Interviewer: What is the target, and where does the binder sit?

Designer: The target is a polymerase/histidinol phosphatase N-terminal domain-containing protein, possibly just one domain of it. A 71-residue minibinder lies against a mostly helical site, where hydrophobic side chains are bordered by charged ones. The structures and effects we discuss are all computed predictions, untested by experiment.

Interviewer: The target sequence is: MTLPRINLHIHSNFSDGKNSIQQIVEGALKRKLNYIAITDHYTDSWKSWVSSLEDDNIISEYLEEITFCQNYLRNNNKHLIIQKGLEVDLGSSEQFVKRIQPYEFDLILFEYLQTLEGIAFVRNVINFWKKLPNDGIKFPILGLAHFDPSYFIYGNTDILIQFLKKFNIYFEFNPRYPQFYSPQYESFFEKIRDNHIPVGIGSDSHSIASIDNLDEPLEMIKYYNLERNLQILIDTLEARNKF

The starting binder is: DLWTEEQQEAFHARVMEKLREVEELKASGQLTPELADRYYDLGLDFMSEAKDHGGSDEDREAIAAYFDALV

In silico complex, binder last:
């Protein structure tokens, strides 16, 4: 059985990406991707030059567009599954992030986790979200986007690892930031492996030209012997999504 | 609201009391995974409270020591 081609971090023109969601789906089909996630920005802290999913009307339109693509792919028996995703800026206020309706999404990424205070912030948000009505809908997959280990390797590594494990948060390998996967962080990645933290692949693509840049992340996963950790996320995706 | 000096001292004492509890449970072999999870959550409560009230670098160091004992 061949390994599915996965990219769980793609921006559309609903935020700062170049392409419509439909163009991304067409590009992903041509590039034989199996799982993608559209993960546009959710933030109240950025300058006015960057669009984001900041109000309920825009979010509804975004989700409707992805739902249309999900139905199209299923009804035409395509071997591509698209996830309703979101990239949450942890520079945002806690109240703004708490307004997210988590059960509307398949996947949520957290970006810019840099401190113990940030860990507490995310914990508070997840606990609040889990108290919301769910109508039997599964809680979204949670991921840690393009994470820089240097913020935690000098005293807080085990705290972070326990946090990822406690809240079932996967660690993203991202081809745009090869410095975050440098061999100087080998002991950090040994802890990721040995604690069975899921790992995934996300390109942070802003145009369709780069949505299949999967080779370097896969080589880094292999280098750290994280193939079993990648399989954990693959199994989660397959269990939640049947072709 | 930012803490007064008395409130900050009381917070620091609470953190240190819980650190001692964790050390005692570890030493006696009574820190079960379930109990460790509760103390981890308490450590995050300490961090959240310190953030809300303008906690010092000393408070952050005490909380970091608390987590070091725990994990």
């Amino acid at each position: 059985m061949t390994l599915p081609r996965i990219n769980l971090h793609i921006h559309s023109n609903f935020s700062d990406g170049k392409n419509s969601i439909q163009q991304i789906v067409e590009g992903a089909l041509k590039r034989k991707l199996n799982y993608i996630a559209i993960t546009d920005h959710y933030t109240d802290s950025w300058k006015s030059w960057v669009s984001s999913l900041e109000d309920d009307n825009i979010i509804s339109e975004y989700l409707e567009e992805i739902t249309f693509c999900q139905n199209y792919l299923r009804n035409n028996n395509k071997h591509l599954i698209i996830q309703k995703g979101l990239e949450v800026d942890l520079g945002s206020s806690e109240q703004f992030v708490k307004r997210i309706q988590p059960y509307e999404f398949d996947l949520i990424l957290f970006e810019y986790l840099q401190t113990l205070e940030g860990i507490a912030f995310v914990r508070n948000v997840i606990n609040f979200w889990k108290k919301l009505p769910n109508d039997g809908i599964k809680f979204p997959i949670l991921g840690l986007a393009h994470f820089d280990p240097s913020y935690f390797i000098y005293g807080n590594t085990d705290i972070l690892i326990q946090f990822l494990k406690k809240f079932n948060i996967y660690f993203e390998f991202n081809p745009r930031y090869p410095q975050f996967y440098s061999p100087q962080y080998e002991s950090f990645f040994e802890k990721i492996r040995d604690n069975h933290i899921p790992v995934g692949i996300g390109s942070d693509s802003h145009s369709i030209a780069s949505i299949d840049n999967l080779d370097e992340p896969l080589e880094m996963i292999k280098y750290y012997n994280l193939e079993r950790n990648l399989q954990i996320l693959i199994d989660t995706l397959e269990a939640r999504n049947k072709f | 609201d930012l803490w007064t000096e008395e409130q900050q001292e009381a917070f620091h004492a609470r953190v240190m009391e819980k650190l001692r509890e964790v050390e005692e449970l570890k030493a006696s072999g009574q820190l079960t995974p379930e109990l460790a999870d509760r103390y981890y959550d308490l450590g995050l409560d300490f961090m959240s409270e310190a953030k809300d009230h303008g906690g010092s670098d000393e408070d952050r160091e005490a909380i970091a020591a608390y987590f070091d004992a725990l994990v």

How do they meet?

Designer: On binder helix 2, Y40, L44 and M47 cover a target patch that includes L116, I119, A120, I159 and F163. Binder D37 pairs with target K166, and binder D41 and D45 with target R123. From helix 3, binder R60 pairs with target E117, while binder F67 rests on target I159.

Interviewer: What does L44E, in binder helix 2, do?

Designer: Predicted affinity is far lower. The leucine nestles against target I119, A120 and R123, and with glutamate there is no reliable bound structure. Burying a charge in that largely nonpolar spot is probably too costly.

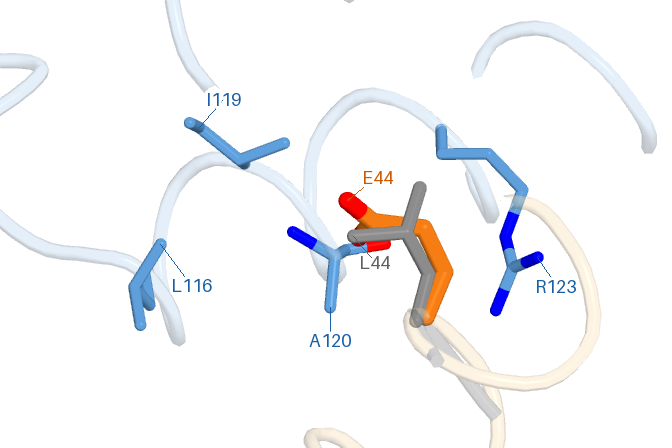
L44E is overlaid on the earlier pose, with the old side chain gray, the new one orange, and target L116, I119, A120 and R123 blue. In every panel, a dashed line is a polar contact in that particular model; the text counts only contacts that most of the models share.

Interviewer: And D41Q, on the same helix?

Designer: This mutant is predicted to bind far worse. The aspartate forms a salt bridge with target R123, and its backbone hydrogen-bonds to the same residue. Glutamine leaves the binder's placement uncertain, which suggests that a polar side chain cannot stand in for the negative charge.

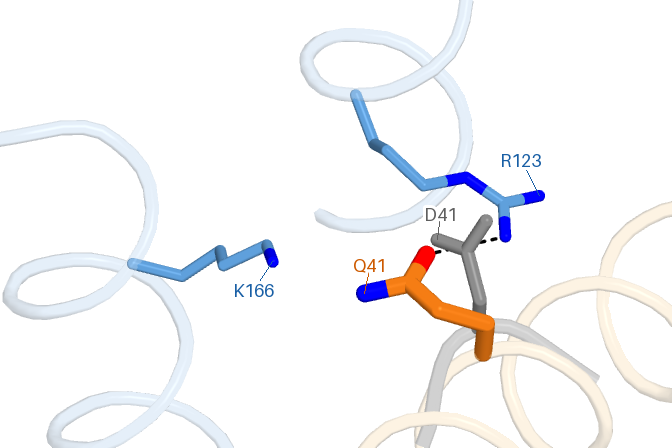
D41Q is shown with target R123 and K166.

Interviewer: How about F67K, in binder helix 3?

Designer: Predicted binding is much weaker. The phenylalanine ring lies against target I159, whereas the lysine mutant has no dependable docked position. An isoleucine offers nothing to offset a charge, which may be why.

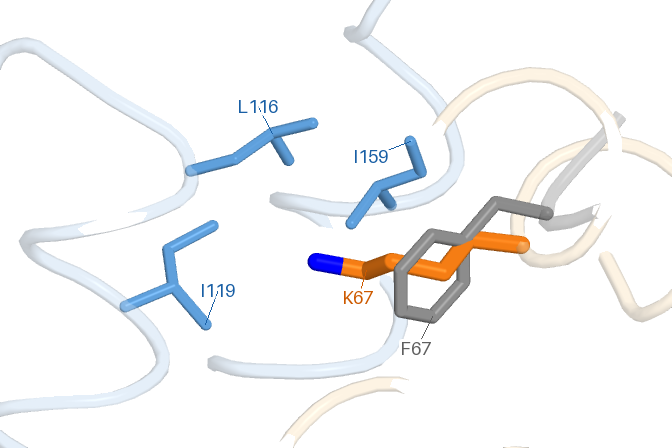
F67K is overlaid on the earlier pose beside target L116, I119 and I159.

Interviewer: What happens with V71F, at the binder's C-terminus?

Designer: Predicted affinity increases, and this becomes the running best. Valine reaches only target D158, while phenylalanine also covers I159 and Q162. Binder L44 loses its contact with target A120, but the ring's broader packing seems to outweigh that.

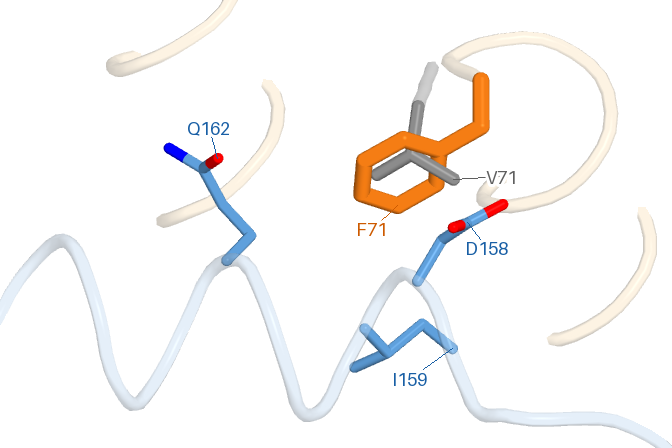
V71F is shown with target D158, I159 and Q162.

Interviewer: With F71 carried forward, what about Y40F/D41L/F71R?

Designer: Predicted affinity decreases sharply, and no trustworthy complex emerges. The substitutions remove the hydroxyl that bonds to the backbone of target I159 and F163, the charge that pairs with target R123, and the terminal ring. Any of these losses could contribute.

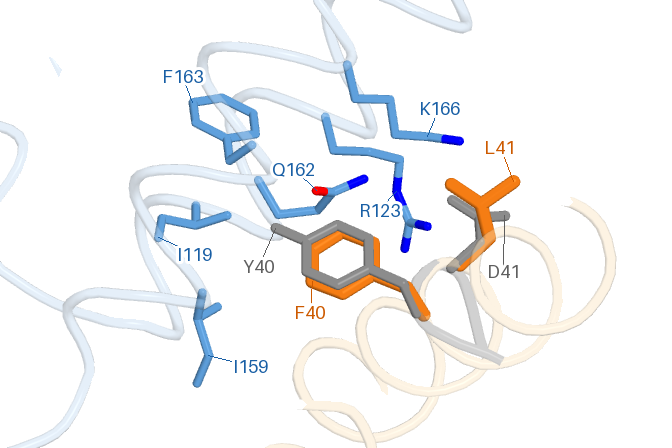
Y40F/D41L is overlaid on the earlier pose near target R123, I159, F163 and K166.

Interviewer: And L44D/S48K/F71A?

Designer: It is predicted to bind much worse than the running best, with no clear binding position. Aspartate puts a charge where leucine meets target I119. Lysine replaces the helix 2 serine that hydrogen-bonds to target N124, and alanine removes the terminal ring. The result echoes L44E, though the three effects cannot be separated.

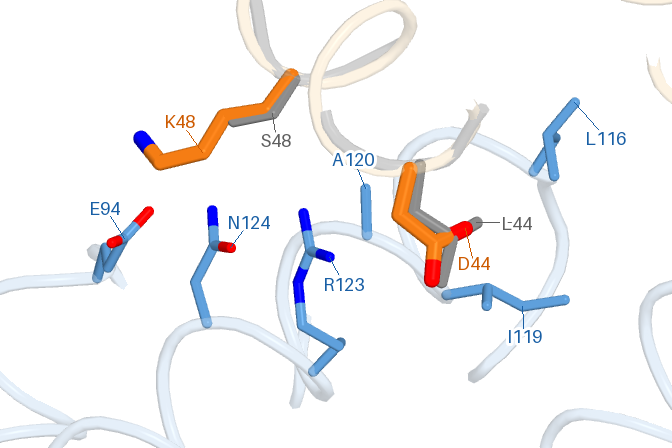
L44D/S48K is overlaid on the earlier pose near target I119, A120, R123 and N124.

Interviewer: What does Y40W do in helix 2?

Designer: Predicted binding is weaker. Tryptophan still lies against target Q162, F163 and K166, but loses the packing with I159 and both hydrogen bonds to the target backbone. Binder D41 gains a salt bridge to target K166, while binder L44 loses its backbone bond to target R123. The larger ring apparently cannot reproduce tyrosine's fit.

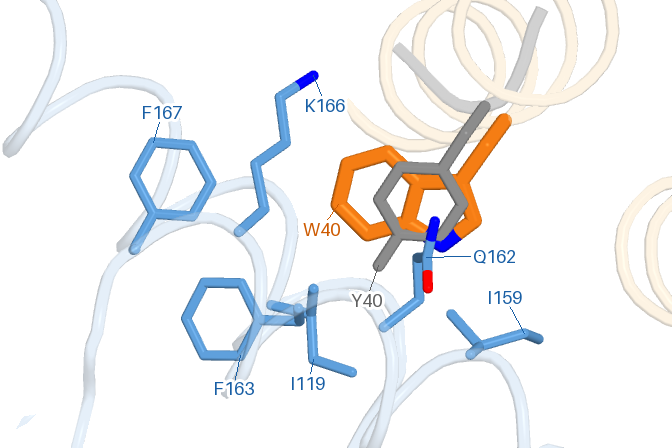
Y40W is shown with target I159, Q162, F163 and K166.

Interviewer: How does A50V/F67L/D68E, spanning helices 2 and 3, fare?

Designer: Predicted affinity is higher, so all three join F71 in the running best. Binder D68 has no lasting contact, but the longer glutamate hydrogen-bonds to the backbone of target N156, in a loop, and leans on I159, despite approaching the like charge of D158. Binder L67 keeps the contact with target I159 but gives up the one phenylalanine makes with L116. Binder V50 grazes target E117, where alanine has no steady contact, and binder L44 regains target A120. The glutamate's reach is a plausible explanation, but no mutant isolates it.

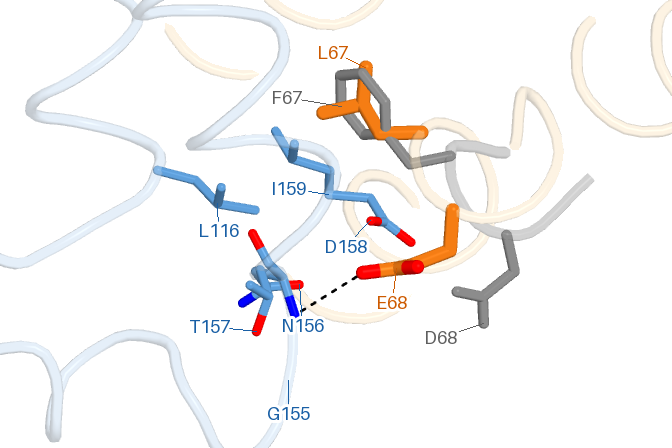
F67L/D68E is shown with target L116, N156, D158 and I159.

Interviewer: From that design, what about Y40F/E68A/F71E?

Designer: Predicted affinity decreases. Binder F40 keeps tyrosine's packing but cannot make its hydrogen bonds. Alanine at 68 loses the bond to target N156 and hardly reaches I159. Glutamate at 71 only brushes target Q162, where the ring covers three residues. The cost may be shared among them.

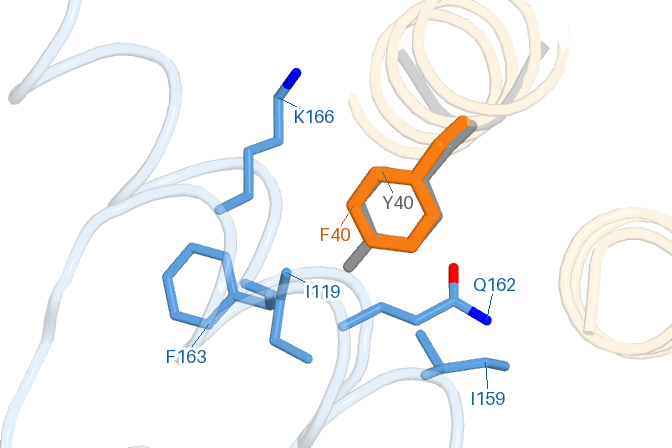
Y40F is shown with target I159, Q162, F163 and K166.

Interviewer: And D37P, in helix 2?

Designer: Predicted binding is far weaker. The salt bridge to target K166 gives way to a glancing contact, and binder Y40 no longer rests against target F163 or K166. Proline lacks both the charge and the backbone NH that a helix uses, so it may also distort this stretch.

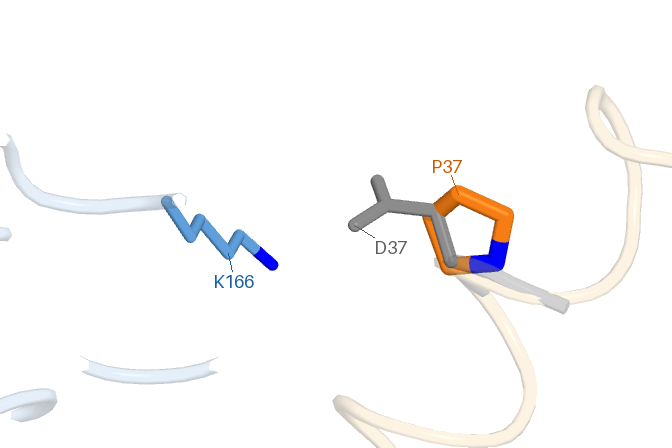
D37P is shown with target K166.

Interviewer: What comes of L44F/A64I/E68Q?

Designer: This mutant is predicted to bind worse. Binder F44 adds target L116 and I159 to leucine's packing partners. In helix 3, I64 settles against target L116, which alanine only skims, and Q68 hydrogen-bonds to target G155 and N156 but leaves I159. Meanwhile, binder Y40 loses target K166, and binder M47 loses target A120. The added bulk may be displacing its neighbours, so new contacts need not mean a better fit.

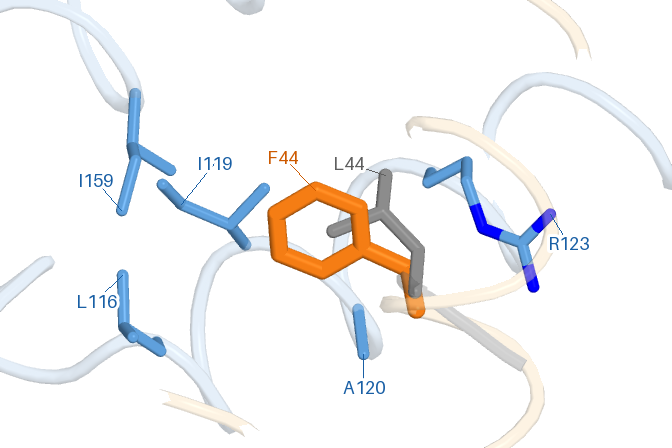
L44F is shown with target L116, I119, A120, R123 and I159.

Interviewer: How about Y40K/D57E/F71R?

Designer: Predicted affinity is much lower, and the binder cannot be placed reliably. Two rings that lie against target I159 and Q162 become flexible, positively charged side chains, with position 40 close to target K166. Binder D57, in helix 3, has no stable target contact, so the ring substitutions are the likelier causes.

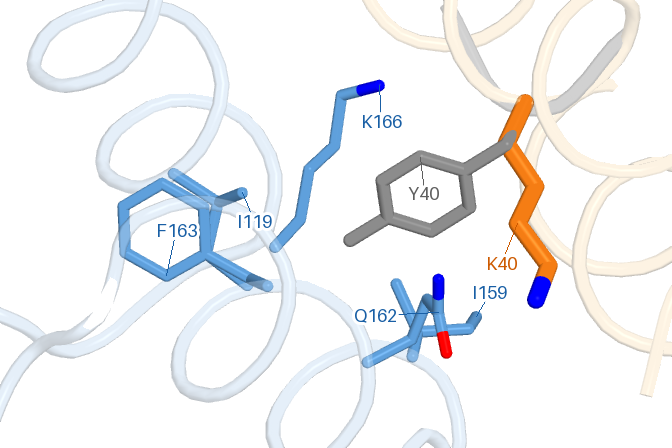
Y40K is overlaid on the earlier pose near target I159, Q162, F163 and K166.

Interviewer: What does F71M do?

Designer: Predicted binding is weaker. Methionine retains the contacts with target D158 and Q162 but loses I159. Valine also misses that residue, so a flat ring may span this surface better than either.

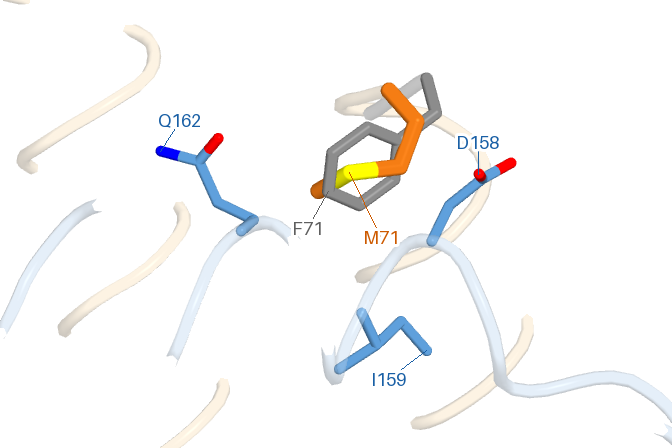
F71M is shown with target D158, I159 and Q162.

Interviewer: And K18A/Y40F/F71L?

Designer: Predicted affinity is lower. Binder position 18, in helix 1, has no steady contact either way. Binder F40 and L71 keep the packing partners of the residues they replace, so the visible loss is tyrosine's hydrogen bonding to the backbone of target I159 and F163. That points to the hydroxyl, though the other substitutions may contribute.

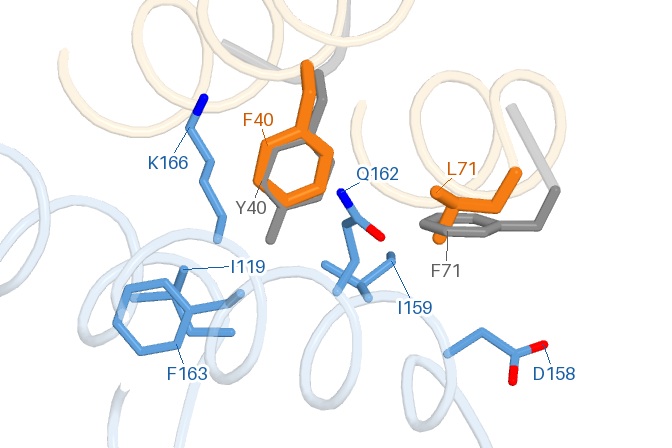
Y40F/F71L is shown with target D158, I159, Q162, F163 and K166.

Interviewer: What about D37S?

Designer: It is predicted to bind worse. Serine trades the salt bridge with target K166 for a hydrogen bond, and binder Y40 loses its contact with that lysine. As with proline, the missing charge probably matters, and it may help hold the lysine against the tyrosine.

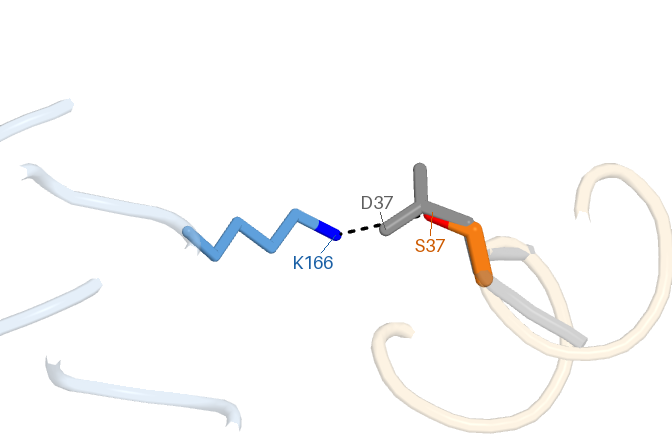
D37S is shown with target K166.

Interviewer: Which design is best overall?

Designer: A50V/F67L/D68E/V71F, which is predicted to bind far better than the start and has a confidently modelled interface. Its sequence is: DLWTEEQQEAFHARVMEKLREVEELKASGQLTPELADRYYDLGLDFMSEVKDHGGSDEDREAIAAYLEALF

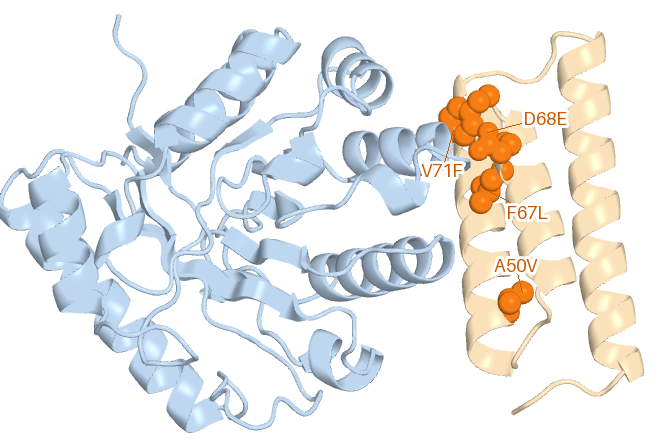
The final complex shows the target in pale blue and the binder in pale orange, with side chains that differ from the start as orange spheres.

Interviewer: So what does this target want from a binder?

Designer: The predictions favor a hydrophobic centre with complementary charges around it. On binder helix 2, that means tyrosine at 40 for packing and hydrogen bonds, leucine at 44, and aspartates at 37 and 41 facing target K166 and R123. Binder D45, M47, S48, K51 and R60 also make contacts, though none is varied alone.

Around target I159, they favor phenylalanine at binder position 71 and, as part of a combined change, leucine at 67 and a glutamate at 68 that reaches the target loop. They disfavor burying a charge at 44 or 67, removing the charge at 37 or 41, placing proline at 37, and replacing Y40 or F71, even with the similar side chains considered here.